The starting design is a 63-residue minibinder that lays its β-strands and an adjoining loop against the target, a DUF2442 domain-containing protein from Selenomonadaceae.

Target sequence: MRIHPIAVKPLSNYILSVTFSNGEHRHFDVKPYLDIPFFTPLKNMEEFKQVFVNDFTVEWKNGRDIAPHELYDGSVSAPTSV

Starting binder sequence: GLPVRVEVSPSGRRFWLYDAETDRFLASFKGVDSPEEARRLFRAEGFPESALRAFLEVRRRVQ

Computed backbone of the complex, before any changes:
């Protein structure tokens, strides 16, 4: 187990701002997951915002999570270019 | 039973469900304590019985 999230913050438009154990700051777009029936409840912004880091990935209060490999591989470096 | 692939966390307490053909992430479950609870969750989420069967086999193996 190497790279894992250490902090997460919900942003607008279903984006998660994630800080990883290697020091990277990345954005993860949850919108593609909202088309998966299991994840439809996260379309509710109040549910979406209740996200936190567990020992190895991000998890929502309703018990849903993103598989660890999906989180890092599906994220992009936080926008730093103007 | 091949529609899904199931991964288990090191502790055995968390499960990740993927489409077996596309490897697309489908669902995650925490602390499913009984086969009946699993059936209820899978039906509520609209998964087919074949996916439930695959999940229960993996869960049984790690108990």
């Amino acid at each position: 187990m190497r790279i894992h999230p250490i902090a997460v913050k919900p942003l607008s438009n279903y984006i998660l701002s994630v800080t990883f154990s290697n020091g990277e700051h990345r954005h993860f777009d949850v919108k593609p997951y909202l088309d998966i029936p299991f994840f439809t409840p996260l379309k509710n912004m109040e549910e979406f915002k209740q996200v936190f880091v567990n020992d190895f990935t991000v998890e929502w209060k309703n018990g849903r999570d993103i598989a660890p490999h999906e989180l890092y591989d599906g994220s992009v470096s936080a926008p730093t270019s103007v | 039973g091949l529609p899904v692939r199931v991964e288990v966390s090191p502790s055995g307490r968390r499960f990740w469900l993927y489409d077996a053909e596309t490897d697309r992430f489908l669902a995650s479950f925490k602390g499913v304590d009984s086969p009946e609870e699993a059936r209820r969750l899978f039906r509520a989420e609209g998964f087919p019985e074949s996916a439930l069967r695959a999940f229960l086999e993996v869960r049984r193996r790690v108990q």

Target D65 sits at the centre of the interface, forming a salt bridge with binder R14 and hydrogen bonds with binder W16 and S28. Binder R14 and K30 both pair with target E59. Binder F25 rests on a largely nonpolar patch that includes target Y33, F39, I66 and A67, while binder A27 and E45 lie against target F38. All structures and binding outcomes here are computed, and none has been checked by experiment.

## Candidate 1: R14K

Substitutions are made in the binder, each time on the best design so far, called the reference. With R14K, predicted binding is weaker. On the second strand, arginine bridges target E59 and D65 and hydrogen bonds to the backbone of target G63. Lysine keeps the charge but may be unable to span these partners, although the candidate cannot be placed reliably enough to tell.

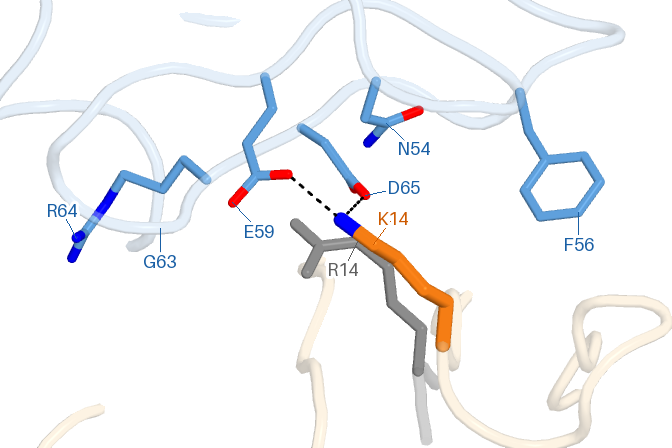
Binder R14K near target E59, G63 and D65, with the old side chain gray, the new one orange and target residues blue. The close-ups each come from a single predicted structure, whose polar contacts are dashed; only those that persist from model to model count as bonds in the text.

## Candidate 2: Y18F

Y18F makes the modelled interaction much stronger. This second-strand ring originally touches target E70, and without its hydroxyl it also meets target H69. Binder E7 gains a hydrogen bond to that histidine, and binder S9 and S28 settle against target F56 and D65, respectively. A plain nonpolar ring seems to fit this target helix better. The candidate becomes the reference.

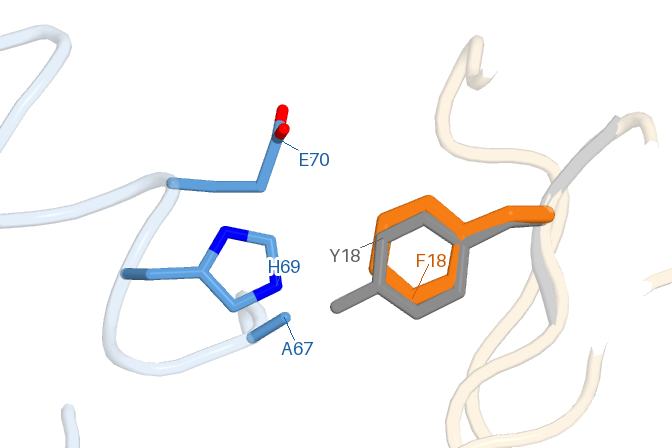
Binder Y18F beside target A67, H69 and E70.

## Candidate 3: S9F, S11Y

The candidate carrying S9F and S11Y is expected to be a much weaker binder. In this binder loop, F9 contacts target F56 as serine already does, and Y11 finds no lasting partner. Binder F25 meanwhile loses target A67 and E70, suggesting that the added bulk shifts how the binder sits.

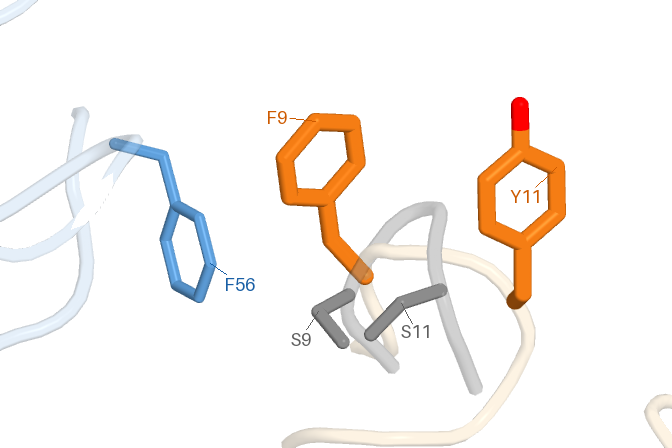
Binder S9F and S11Y with target F56.

## Candidate 4: E7I, L26A, E45L

Together, E7I, L26A and E45L weaken predicted binding greatly. Isoleucine cannot make the hydrogen bond from the binder's first strand to target H69. Binder A26 loses leucine's faint contact with target F39, while binder L45 still lies against target F38. The missing hydrogen bond may contribute, but the effects are not separated.

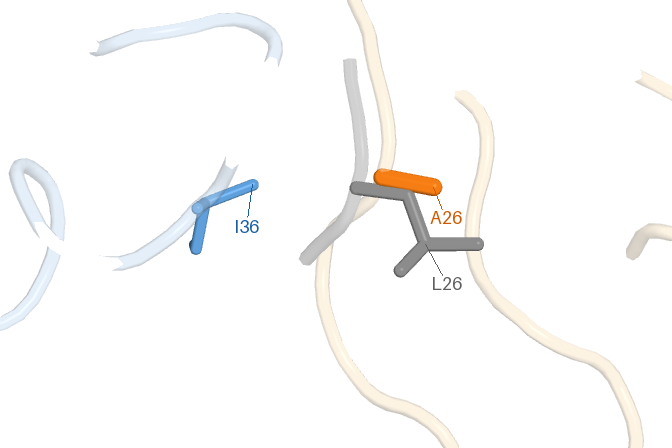
Binder L26A near target I36.

## Candidate 5: F18Y, K30R

The modelled interaction gets much weaker with F18Y and K30R. In the reference, binder F18 meets target H69 and E70, and binder K30 pairs with target E59; the candidate has no dependable placement. Restoring the hydroxyl reverses the gain of candidate 2 and could explain the drop, leaving the arginine's effect unknown.

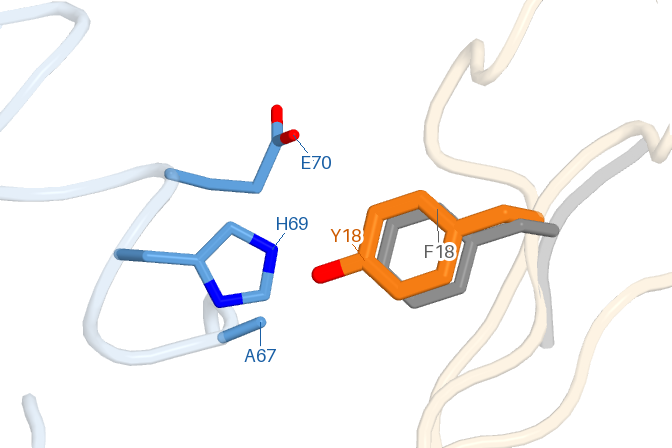
Binder F18Y beside target A67, H69 and E70.

## Candidate 6: F25Q, E36A, R43E

F25Q, E36A and R43E leave predicted binding about the same. The loop glutamine gives up the ring's contacts with target Y33 and E70 but adds hydrogen bonds to the backbone of target D65 and A67. These may offset the losses, which include the bond from binder E7 to target H69. Binder positions 36 and 43, in the first helix, have no persistent target contact before or after. The reference stays.

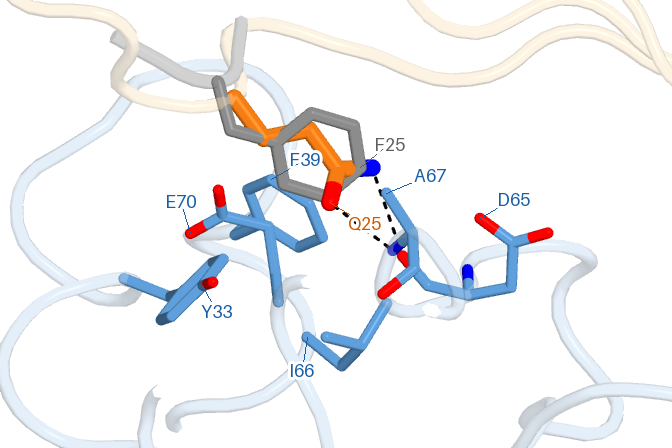
Binder F25Q among target Y33, F39, D65, I66, A67 and E70.

## Candidate 7: L26P

With L26P, predicted binding is far weaker. Leucine only grazes target I36, F38 and F39, yet the proline candidate cannot be positioned with confidence. Proline lacks an amide hydrogen and constrains the backbone, so it probably distorts the binder's third strand.

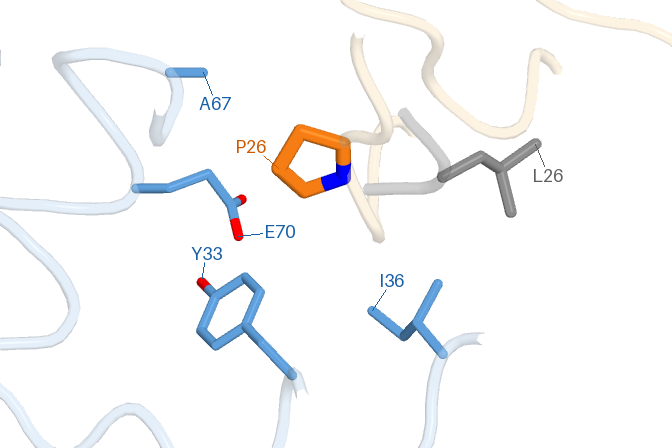
Binder L26P laid onto the reference pose, near target Y33, I36, A67 and E70.

## Candidate 8: F25Q, R43E

The modelled interaction is essentially unchanged by F25Q and R43E. Glutamine again trades some packing for bonds to the target backbone, and binder E7 again loses its bond to target H69. The resemblance to candidate 6 suggests that E36A matters little. Neither substitution is kept here.

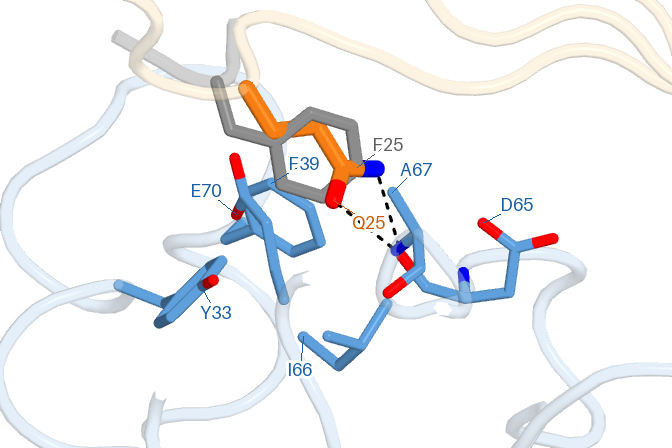
Binder F25Q with target Y33, F39, D65 and A67.

## Candidate 9: S11D, F25Q

Combining S11D with F25Q gives stronger predicted binding. Binder Q25 bonds to the backbone of target D65 and A67, and this time binder E7 keeps its bond to target H69. Binder D11 rests on target F56, which serine only brushes, despite the like charge of target D55 nearby. Binder R14 adds contacts with target N54 and F56. Aspartate may help seat its loop, but it is not tested alone. Both substitutions enter the reference.

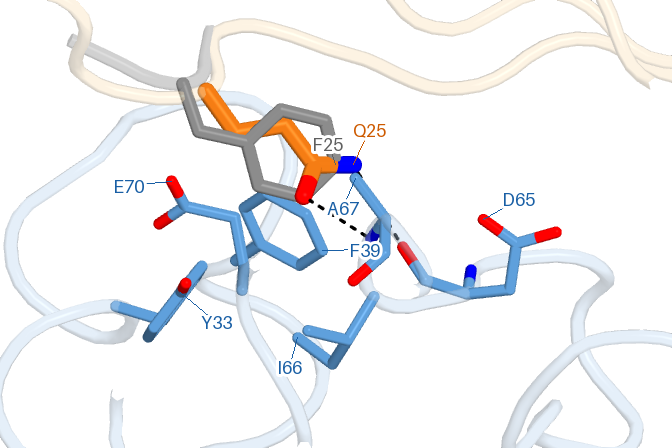
Binder F25Q alongside target F39, D65, I66 and A67.

## Candidate 10: D11S, F18L, S28N

Predicted binding holds roughly level with D11S, F18L and S28N. Binder positions 11 and 18 both lose steady contact with the target. On the third strand, binder N28 lies against target F38, R64 and D65 and bonds to the backbone of target G63 as well as D65. Its longer reach plausibly compensates. The reference is unchanged.

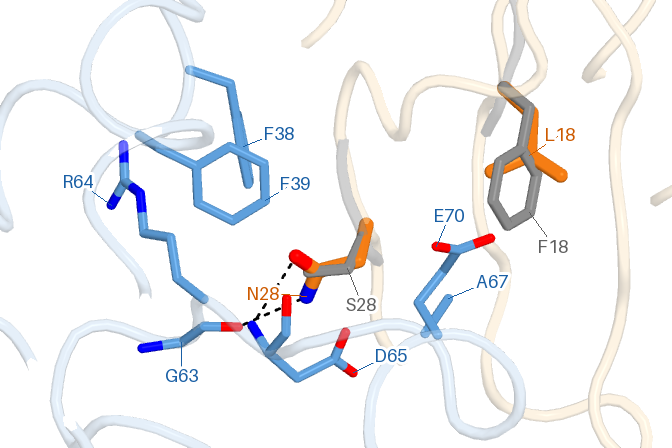
Binder S28N and F18L with target F38, G63, R64, D65, A67 and E70.

## Candidate 11: L26V, E45D

L26V with E45D is expected to make a much weaker binder. Both side chains shorten: valine no longer grazes target F39, and aspartate scarcely reaches target F38. Binder Q25 gains hydrogen bonds, but target D65 loses its salt bridge to binder R14 and its backbone bond to binder S28. Poorer support near target F38 may unsettle the centre.

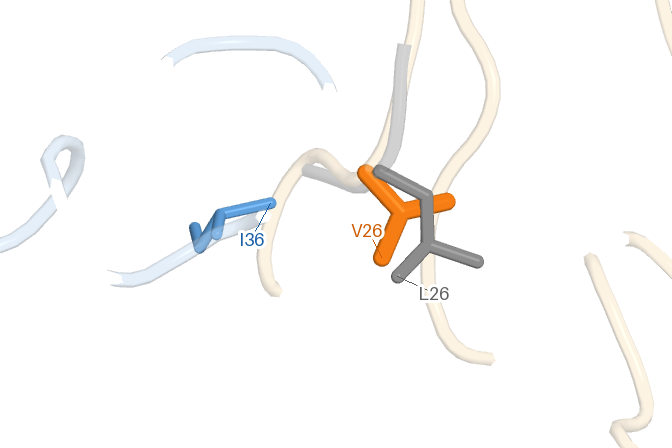
Binder L26V near target I36.

## Candidate 12: W16N, R24Y, A27Q

W16N, R24Y and A27Q make the modelled interaction far weaker. No trustworthy arrangement emerges, so only the old contacts offer clues. Binder W16 bonds to target D65 and covers target A67 and P68, a surface asparagine is probably too small to span. Glutamine may crowd target F38 where binder A27 fits, and the change at binder R24, near target I36, could also contribute.

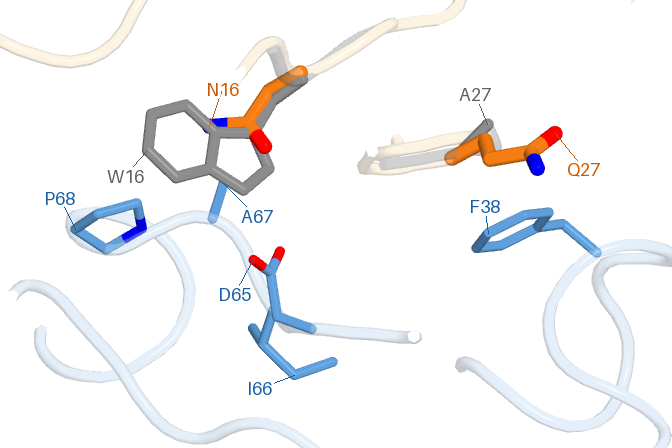
Binder W16N and A27Q laid onto the reference pose, with target F38, D65, A67 and P68.

## Candidate 13: V4I, A54T, R59L

With V4I, A54T and R59L, the modelled interaction gets stronger. Binder position 4 is on the first strand and the other two are in the second helix. None has lasting contact with the target before or after, so contacts do not explain the gain. All three pass into the reference.

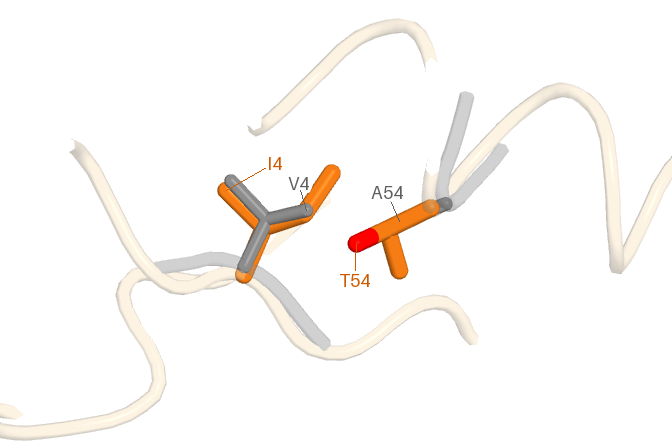
Binder V4I and A54T, with no target residue close enough to draw.

## Candidate 14: W16V, Q25Y, S28W

Predicted binding becomes much weaker with W16V, Q25Y and S28W. All three original residues hydrogen bond to target D65, through its side chain or backbone. Valine has no side-chain donor, and the two large rings may not fit the same geometry. The candidate's placement is too uncertain to confirm this.

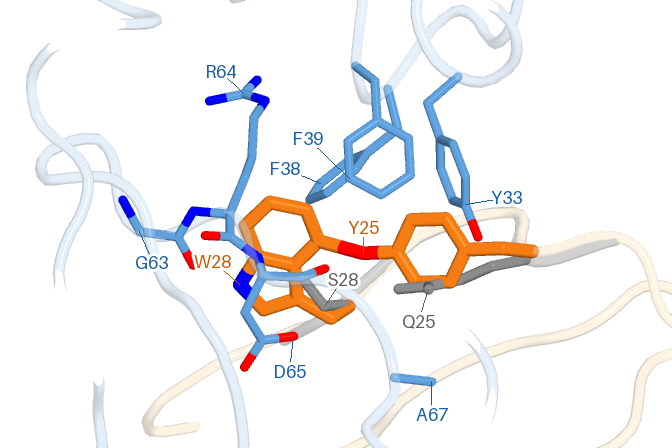
Binder Q25Y and S28W laid onto the reference pose, among target Y33, F38, F39, R64 and D65.

## Candidate 15: P10A, F18Y, Q25I

A much weaker binder is expected from P10A, F18Y and Q25I. Binder A10 only skims target F56, which proline contacts more fully. Binder Y18 bonds to target E70 but leaves target A67 and H69. Binder I25 touches target Y33 and F39 and loses glutamine's bonds to the target backbone. Any of these losses could contribute.

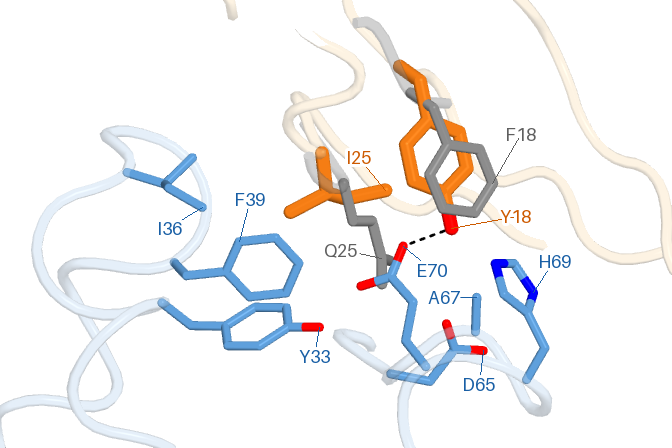
Binder Q25I and F18Y with target Y33, F39, D65, A67, H69 and E70.

## Candidate 16: F18M, Q25N, F29L

F18M, Q25N and F29L sharply weaken the modelled interaction. Binder M18 keeps only target E70, and binder L29 loses a slight contact with target F38. Binder N25 meets target Y33 and F39 but makes no bonds to the target backbone, perhaps because it is one methylene shorter than glutamine.

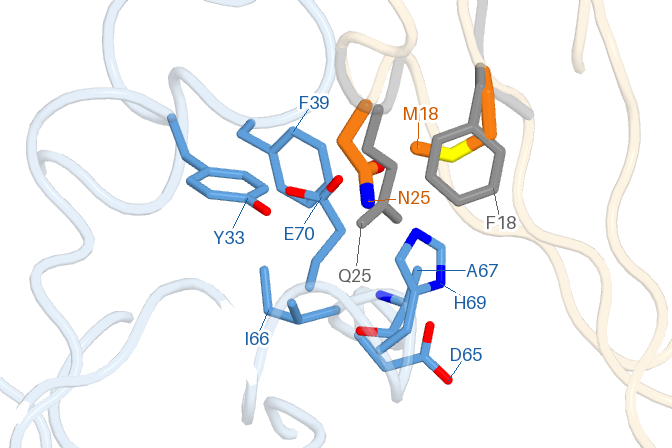
Binder Q25N and F18M with target Y33, F39, D65, A67, H69 and E70.

## Candidate 17: D11Q, F18D, F29D

For D11Q, F18D and F29D, predicted binding is far weaker. The reference has these positions near target F56, E70 and F38, respectively, but the candidate finds no reliable position. Binder D18 would probably repel target E70, and replacing two aromatic rings with charges may also destabilize the binder's sheet.

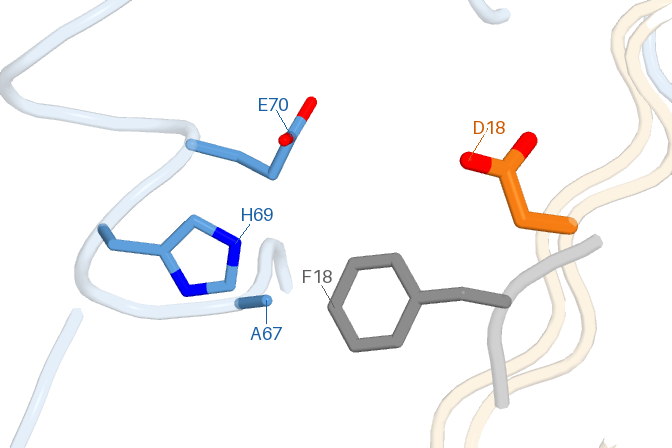
Binder F18D beside target A67, H69 and E70.

## Candidate 18: R24Y

R24Y alone makes the modelled interaction much weaker. Both loop side chains touch target I36, so the local contact does not explain it. Farther away, binder R14 loses its salt bridge with target D65 and binder F18 leaves target H69. The ring, or the lost positive charge, may alter the seating on this acidic surface.

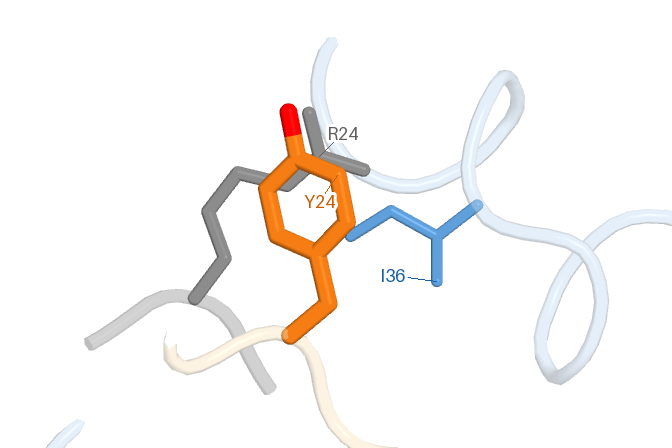
Binder R24Y next to target I36.

## Candidate 19: Q25E

Q25E is expected to give a weaker binder. Glutamate keeps the packing, adds target Y33 and retains the bond to the backbone of target A67. It cannot donate to the backbone of target D65, however, and its negative charge near target D65 and E70 is likely repulsive. The reference stays.

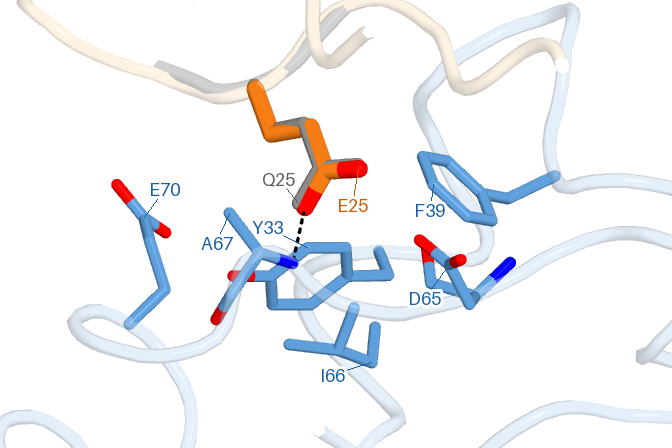
Binder Q25E among target Y33, F39, D65, A67 and E70.

## The final design and what the target favors

The best design is candidate 13, which carries V4I, S11D, Y18F, F25Q, A54T and R59L. Its predicted binding is much stronger than that of the starting design, and its interface is modelled with confidence.

Final binder sequence: GLPIRVEVSPDGRRFWLFDAETDRQLASFKGVDSPEEARRLFRAEGFPESALRTFLEVLRRVQ

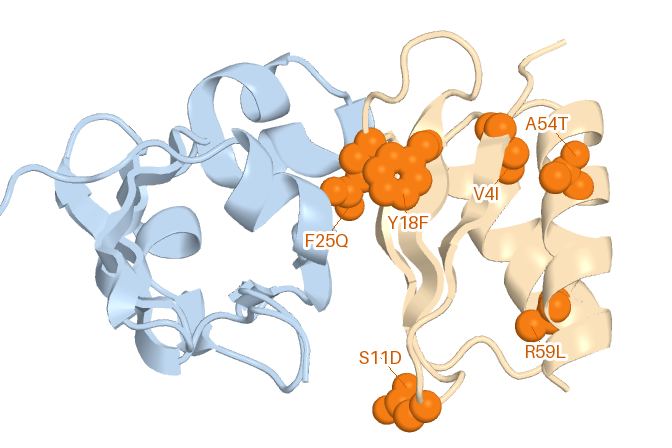
The final complex, with the target pale blue, the binder pale orange and side chains that differ from the start as orange spheres.

The predictions favor a binder that surrounds target D65 with hydrogen-bond partners and answers target E59 with positive charge. Binder R14, W16, S28 and K30 supply these, with arginine preferred to lysine at position 14. At binder position 25, glutamine reaches the backbone of target D65 and A67, while phenylalanine appears to do comparably through packing.

Around this centre, the models favor phenylalanine at binder position 18 against target A67, H69 and E70, the clearest gain from a single substitution. Leucine there is tolerated in a candidate that also carries S28N and D11S. Binder E7 bonds to target H69, compact residues at binder positions 9 to 11 meet target F56, binder A27 and E45 meet target F38, and binder R24 lies by target I36.

The predictions argue against tyrosine at binder positions 18 or 24, a negative charge at 25 and proline at 26. Less certainly, because the substitutions come in groups, they also disfavor aromatic rings at binder positions 9 and 11 and smaller side chains in place of binder W16, L26 or E45.